Minibinder designs against the Cu(I)-responsive transcriptional regulator

Target sequence: MNIGDAAERSGVSAKMIRYYEEIGLIKTSRRANGYRDYDGNDVSVLQFIRRTRDLGFSLDEVSNLLALWRDRKRPSREVKKLASQHIEDLERRMREMRAVVRTLKTLADHCRGDERSECPILDDFASAPAKKAARKHAHA

Starting minibinder, 90 residues: MSRRKKGYKLLHEFLNDQEFYRLFERFNDLYDRLEDDGYDDDPELFMEAFEIFEELLDFFFRRYPDEDAEEFFYDFFPEDYDYYREYRRR

Here is the predicted structure of the unmutated complex.
Amino acid sequence: MNIGDAAERSGVSAKMIRYYEEIGLIKTSRRANGYRDYDGNDVSVLQFIRRTRDLGFSLDEVSNLLALWRDRKRPSREVKKLASQHIEDLERRMREMRAVVRTLKTLADHCRGDERSECPILDDFASAPAKKAARKHAHA
Amino acid sequence: MSRRKKGYKLLHEFLNDQEFYRLFERFNDLYDRLEDDGYDDDPELFMEAFEIFEELLDFFFRRYPDEDAEEFFYDFFPEDYDYYREYRRR
Repeated sequence: MNIGDAAERSGVSAKMIRYYEEIGLIKTSRRANGYRDYDGNDVSVLQFIRRTRDLGFSLDEVSNLLALWRDRKRPSREVKKLASQHIEDLERRMREMRAVVRTLKTLADHCRGDERSECPILDDFASAPAKKAARKHAHA
Repeated sequence: MSRRKKGYKLLHEFLNDQEFYRLFERFNDLYDRLEDDGYDDDPELFMEAFEIFEELLDFFFRRYPDEDAEEFFYDFFPEDYDYYREYRRR
């Protein structure tokens, strides 16, 4: 099938398919006329890449997972190790997000939320950024 | 290194970020649909693609404020990049 058909069936954009081929994450066959030809295995590989990326794995992690998927003798402990590292990363990021939520809740609790103009939330945002605030601040 | 290869190296760095990855995939999906259907047939779709492209540029500028993000996106959006750039000026 052509790249347009592979993109439609895999849910991976044609530009991303070319990118994955360029970096060697997928290998494409050539037709006798020299054009790229994608088969059902290529679509399965692309679907694997999309699914792992949607779960938040980095490109490097996806490359490792794909290598393990292609290894018929793979020990399941290696796949579990990668998944566990990813879970730990996601849990760390959730803790960071919870810290942001707690800061905003504290600011909101000190704001009356009435028609008065006094607003600790805006006062905090309008403050000149302290140099040490680069370690933790309520916003990006 | 060719311009395309430089773009791919920078793109690899950004694609490791999940926010950039989701925006970039969404943009490419919208781009494919706009290319197939024509830009004038779905103005809501065009506006969504434009907004995402602005977010991708902003994402790049936050990381590399001294670099020209437009040059490294060129290989993916040569004609569409010119169109979106002209629209942004309006």

The site on the Cu(I)-responsive transcriptional regulator had two parts. One was a helical stretch carrying K15, M16, Y19 and E22. The other ran from R53 through a short loop containing G56 and S58 to L59 and D60. Target M16, Y19 and L59 offered a largely nonpolar surface among charged neighbors. The starting binder met the site mainly with helices 1 and 2, while F76 on its helix 4 reached target K15.

All structures and outcomes here were computed, so each verdict reflects a predicted interface and not a measured affinity. Edit positions refer to the binder. Each design was made from, and compared with, the best one so far, called the reference, which at first was the starting binder.

1. F to D at position 76 and F to Y at position 77 gave a design that scored below the reference. Binder F76 had rested against target K15 and formed a backbone hydrogen bond with it, while F77, in the following loop, had only grazed it. The edited binder could not be placed reliably on the target. An aspartate might seem a natural partner for lysine, but it offers little surface to the lysine's hydrocarbon stem, which may have mattered more. Neither edit was kept.

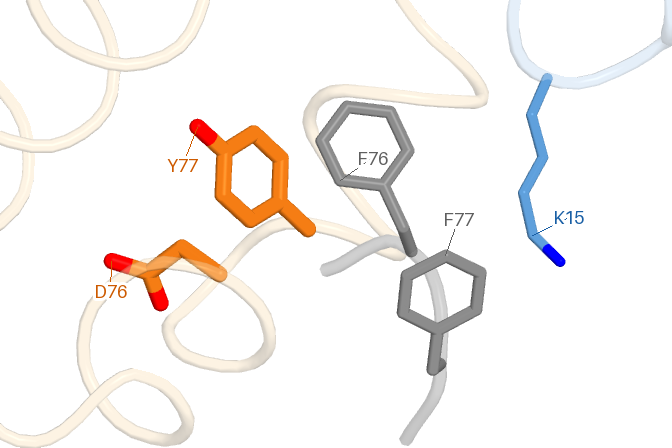
F to D at position 76 and F to Y at position 77 near target K15, overlaid on the reference pose, with old side chains gray, new ones orange and target residues blue. Dashes in these pictures mark polar contacts in a single prediction; the description keeps to bonds found in a majority of the models.

2. Y to I at position 8, together with R to F at position 22, was favored by the calculation. On helix 1, I8 lay against target Y19 and E22 as the tyrosine had. On helix 2, F22 settled against target D54, which the arginine had hardly reached. Elsewhere, binder R4 gained a salt bridge to target E22, and binder Y21 a hydrogen bond to target D54. The pair may have let both helices seat better, although their separate effects were unknown. This design became the reference.

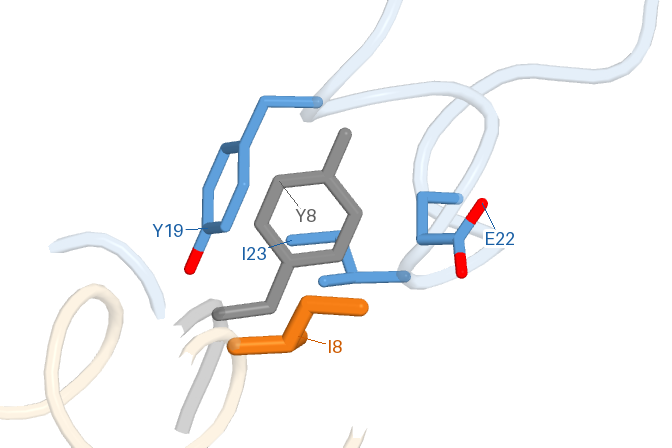
Y to I at position 8, with target Y19, E22 and I23.

3. L to F at position 11 and Q to V at position 18 scored far below the reference. Binder L11, on helix 1, had leaned on target Y19. Q18, on helix 2, had hydrogen-bonded to the backbone of target R53 and lain against G56. No dependable arrangement of the complex emerged after the edits. Valine has no side-chain group for hydrogen bonding, and phenylalanine may have crowded target Y19, so either could have been responsible. Both were dropped.

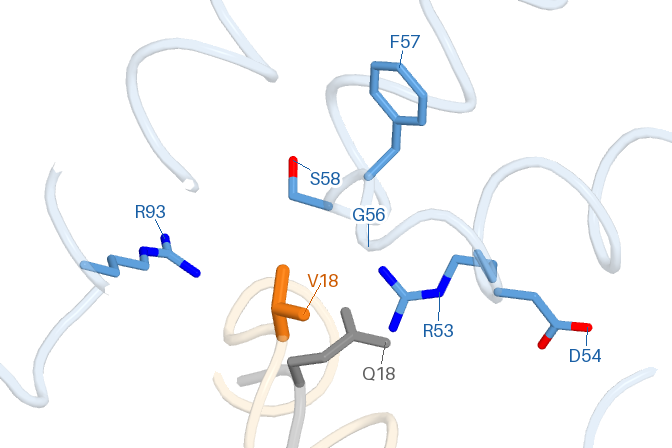
Q to V at position 18, with target R53, D54, G56, F57 and S58.

4. R to W at position 4 and H to V at position 12 were strongly disfavored. Both residues had made polar links from helix 1: R4 a salt bridge to target E22, and H12 hydrogen bonds to target Y19 and D60, besides touching L59. The new binder's position was too uncertain to assign contacts. Tryptophan lacks the positive charge, and valine is short and nonpolar, so the pair probably left two acidic target residues without their partners. The reference stood.

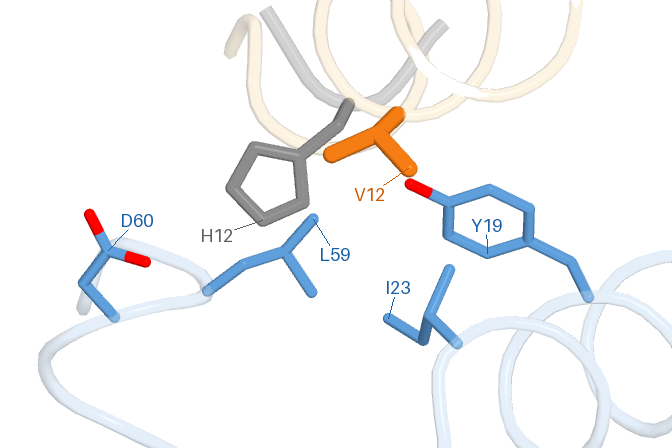
H to V at position 12, overlaid on the reference pose, with target Y19, I23, L59 and D60.

5. With L to W at position 11 and F to Q at position 77, the design fell far below the reference. Binder L11 had contacted target Y19, and the loop residue F77 had by now come to lie against target K15. The calculation found no convincing fit for the edited binder. As in design 3, a rigid ring at position 11 may have been too bulky, though losing the aromatic surface beside target K15 could also have contributed. The edits were discarded.

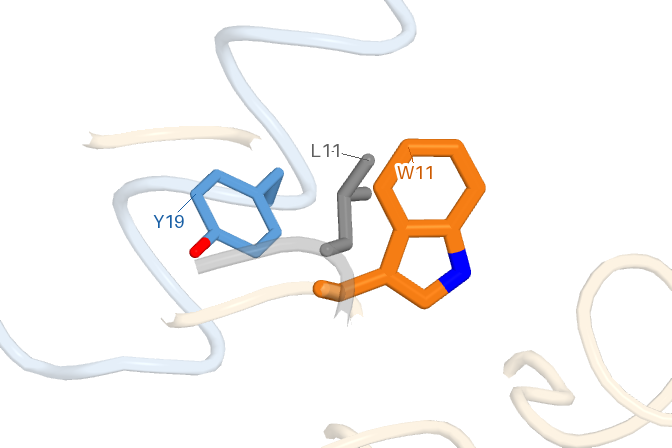
L to W at position 11, overlaid on the reference pose, with target Y19.

6. N to H at position 16 and Y to D at position 21 were heavily disfavored by the calculation. N16, on helix 1, had hydrogen-bonded to the backbone of target L59. Y21, on helix 2, had lain along target R53 and hydrogen-bonded to D54. The new contacts could not be established. Aspartate removed the ring and would have brought a negative charge near target D54, a plausible cause that could not be separated from the histidine's effect. Neither edit was carried forward.

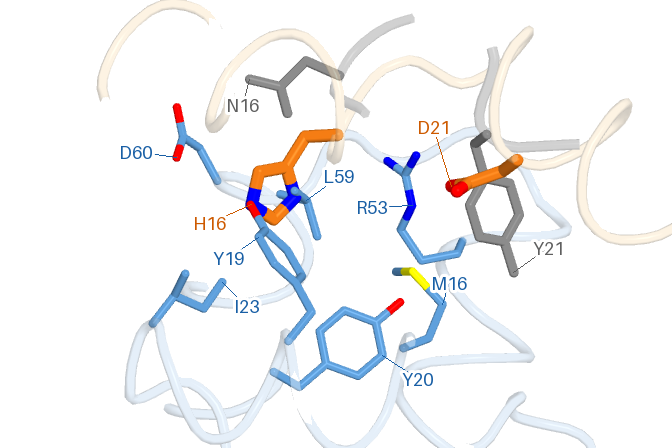
Y to D at position 21 and N to H at position 16, overlaid on the reference pose, with target residues including M16, R53, L59 and D60.

7. Y to K at position 21, paired with N to Y at position 28, scored far below the reference. On helix 2, Y21 had engaged target R53 and D54, and N28 had touched target K15. The edited binder had no trustworthy placement. Lysine could in principle pair with target D54, but it lacks the flat ring and might be repelled by R53. Tyrosine at position 28 may also have needed more room than was available. The reference was unchanged.

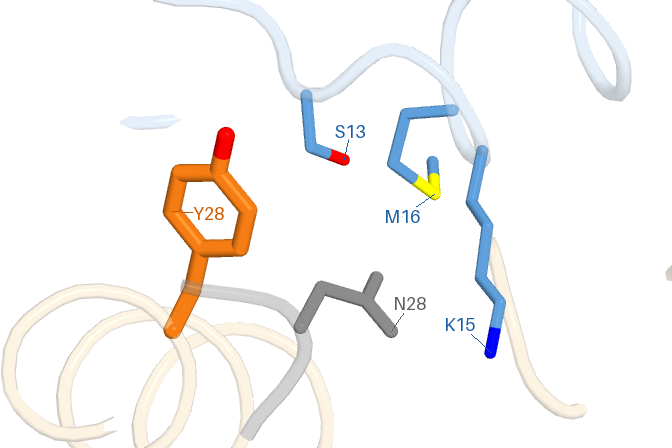
N to Y at position 28, overlaid on the reference pose, with target S13, K15 and M16.

8. L to P at position 11 and L to E at position 15 were disfavored by a wide margin. Binder L15 had nestled among target M16, Y19 and L59, with a backbone hydrogen bond to R53, and binder L11 had also met target Y19. No reliable complex was predicted. Proline tends to disrupt a helix, and burying glutamate among nonpolar groups is costly, so either edit could have undermined helix 1 at the site. Both were set aside.

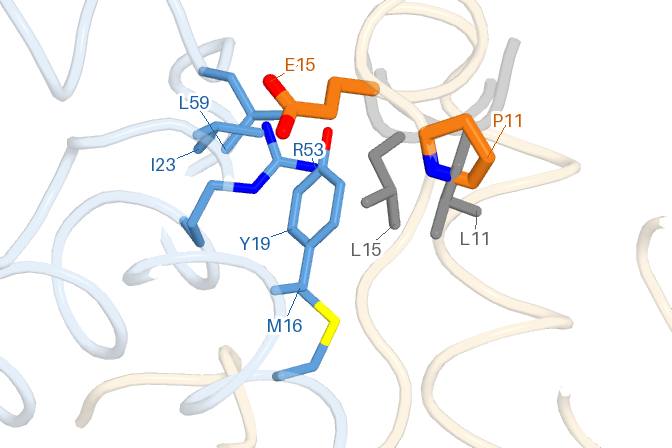
L to E at position 15 and L to P at position 11, overlaid on the reference pose, with target M16, Y19, I23, R53 and L59.

9. H to Y at position 12 and N to G at position 28 scored above the reference. Binder Y12 retained the backbone hydrogen bond to target Y19, the contact with L59 and a hydrogen bond to D60. It gave up histidine's other hydrogen bond to target Y19, but reached I23, lay against D60 and bonded to the D60 backbone. Binder G28 only skimmed target S13 and K15, where asparagine had rested on K15. The longer reach of tyrosine seemed the likelier explanation, but no design isolated it. Both edits entered the reference.

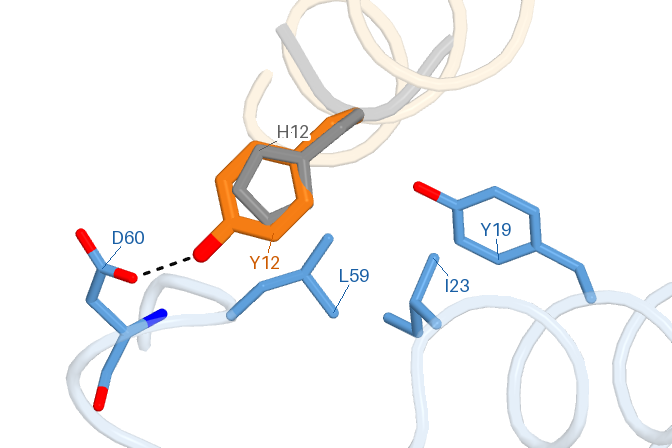
H to Y at position 12, with target Y19, I23, L59 and D60.

10. F to L at position 14, F to L at position 53 and D to E at position 82 were together favored by the calculation. These positions, on helices 1, 3 and 5, had no lasting contact with the target before or after. Elsewhere, binder D32 gained a salt bridge to target K15, and binder D80 came to rest against the same lysine. A shift in how the helices fitted together was possible, but direct contacts did not explain the result. All three edits were carried forward.

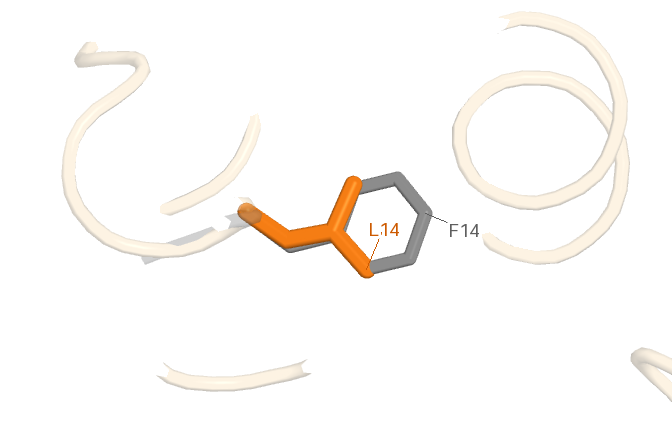
F to L at position 14, with no target residue near enough to be drawn.

11. L to M at position 11 and D to T at position 29 lifted the design above the reference. Binder M11 met target Y19 as leucine had, and position 29, on helix 2, remained at the fringe of target S13. Binder N16 gained contact with target L59, while the salt bridge from binder D32 to target K15 disappeared. Flexible methionine may have adapted to target Y19 better than the rings tried earlier, though the contacts did not show which edit helped. This design became the reference.

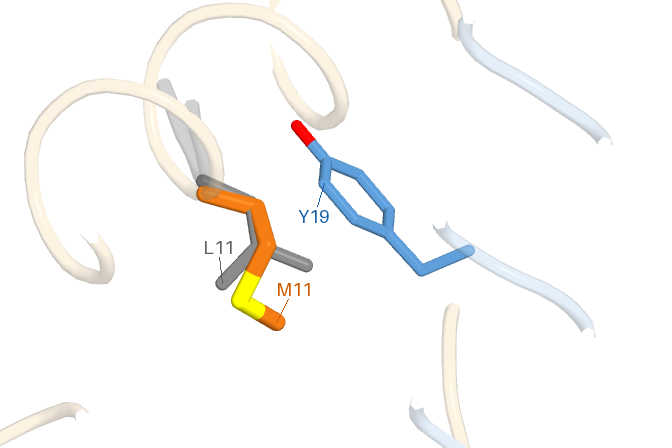
L to M at position 11, with target Y19.

12. P to T at position 65 and F to Y at position 76 were disfavored. Position 65, in a loop, made no persistent target contact in either form. Binder F76 now lay against target Y19, and tyrosine did the same. However, binder N16 lost its packing against target L59, and target K15 lost both its contact with binder F77 and what had become a salt bridge with binder D80. The added hydroxyl or a looser loop may have shifted the binder. Neither edit was retained.

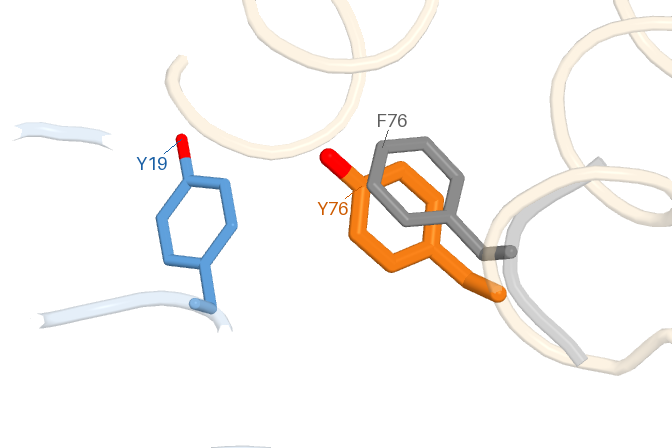
F to Y at position 76, with target Y19.

13. I to V at position 8 and E to D at position 19 scored about level with the reference. Like isoleucine, binder V8 made a backbone hydrogen bond to target Y19 and touched E22, and it also rested against Y19. Binder position 19, on helix 2, had no regular target partner with either acid. A smaller branched side chain therefore appeared adequate at position 8. The reference stayed as it was.

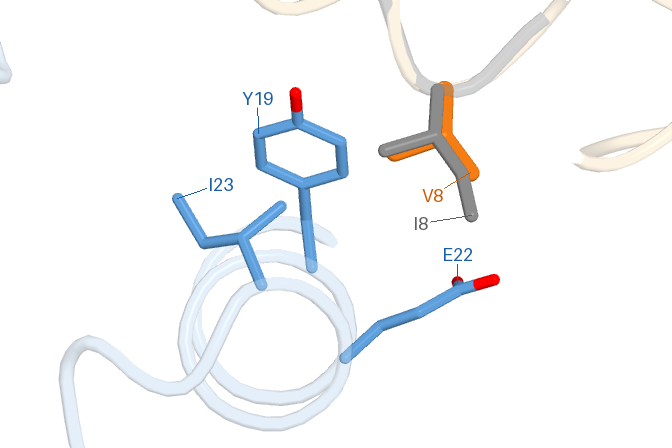
I to V at position 8, with target Y19, E22 and I23.

14. N to E at position 16 and D to Y at position 80 were neither favored nor disfavored. Binder N16 had contacted target S58 and L59 and bonded to the L59 backbone, whereas E16 merely brushed target R53 and S58. On helix 5, Y80 made no stable contact in place of the salt bridge to target K15. Binder F76 traded its contact with target Y19 for a backbone hydrogen bond to K15, and binder Y21 and F27 lost contact with target M16 and K15, respectively. These losses left the even outcome unexplained. The edits were not adopted.

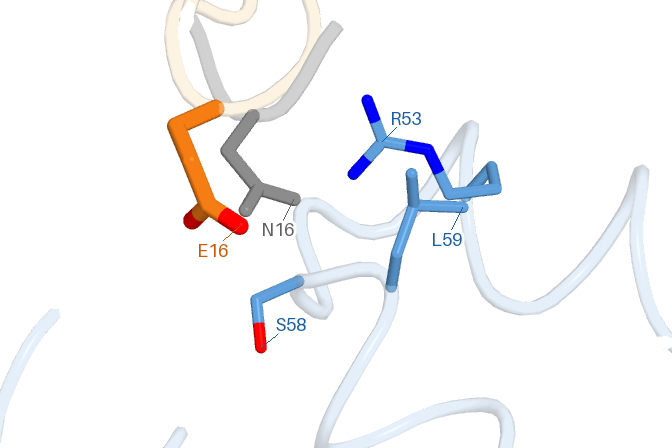
N to E at position 16, with target R53, S58 and L59.

15. F to S at position 24 and F to H at position 76 scored below the reference. F24, on helix 2, had covered target K15 and M16, but serine held no consistent contact. F76 had met target Y19, whereas histidine only grazed target K15. Binder N16, Y21 and F27 also lost their packing against target L59, M16 and K15, respectively. Replacing two nonpolar rings with smaller polar groups probably loosened the surrounding interface. Both edits were dropped.

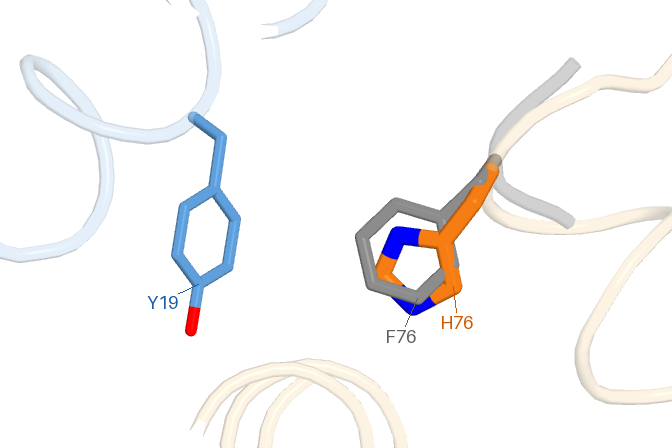
F to H at position 76, with target Y19.

16. E to D at position 19 and E to D at position 25 left the design roughly tied with the reference. Binder position 19 again had no sustained target contact. Further along helix 2, E25 had hydrogen-bonded to the side chain and backbone of target S13 and touched M16, while the shorter D25 formed a salt bridge with target R50. One polar arrangement may have compensated for the other. The reference was kept.

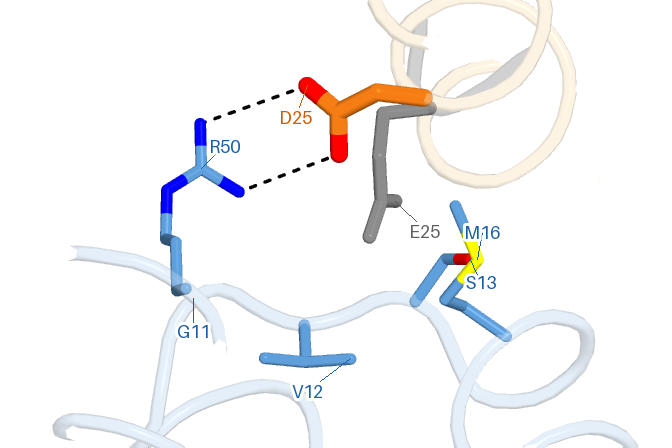
E to D at position 25, with target V12, S13, M16 and R50.

Design 11 was the best overall, scoring far above the starting binder with a confidently predicted interface. It differed from the start by I8, M11, Y12, L14, F22, G28, T29, L53 and E82.

Final sequence: MSRRKKGIKLMYELLNDQEFYFLFERFGTLYDRLEDDGYDDDPELFMEAFEILEELLDFFFRRYPDEDAEEFFYDFFPEDYEYYREYRRR

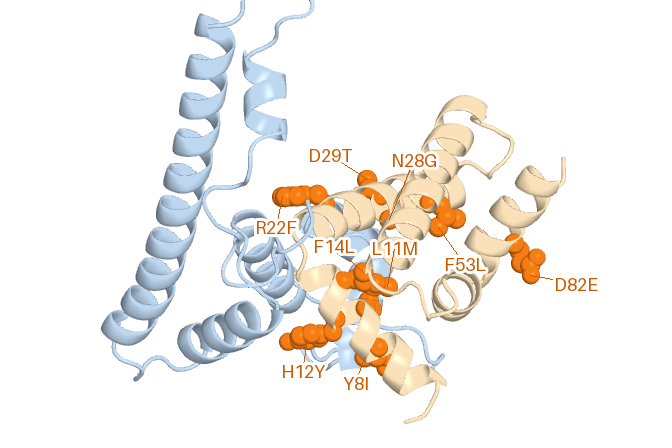
The whole final complex, with the target pale blue, the binder pale orange and the side chains that differ from the start shown as orange spheres.

Against this target, the predictions favored a nonpolar center with polar contacts around it. On binder helix 1, that meant leucine at 15 among target M16, Y19 and L59, a flexible nonpolar residue at 11, and isoleucine or valine at 8. Binder Y12 spanned target I23, L59 and D60, while binder R4 paired with target E22. On helix 2, the favored design had aromatic rings at 21 and 22 along target R53 and D54, glutamine at 18 bonding to the target backbone, and an acid at 25, where either length was tolerated. Phenylalanines at 24, 27, 76 and 77 together covered target K15, M16 and Y19. The contacts of binder N16 and D80 appeared more dispensable.

The predictions disfavored designs with an aromatic ring or proline at binder position 11, a charge at 15 or 21, nonpolar replacements that removed the polar links at 4, 12 or 18, or more polar residues in place of F24, F76 and F77. Since every edit was made alongside at least one other, these preferences applied most securely to the combinations tried.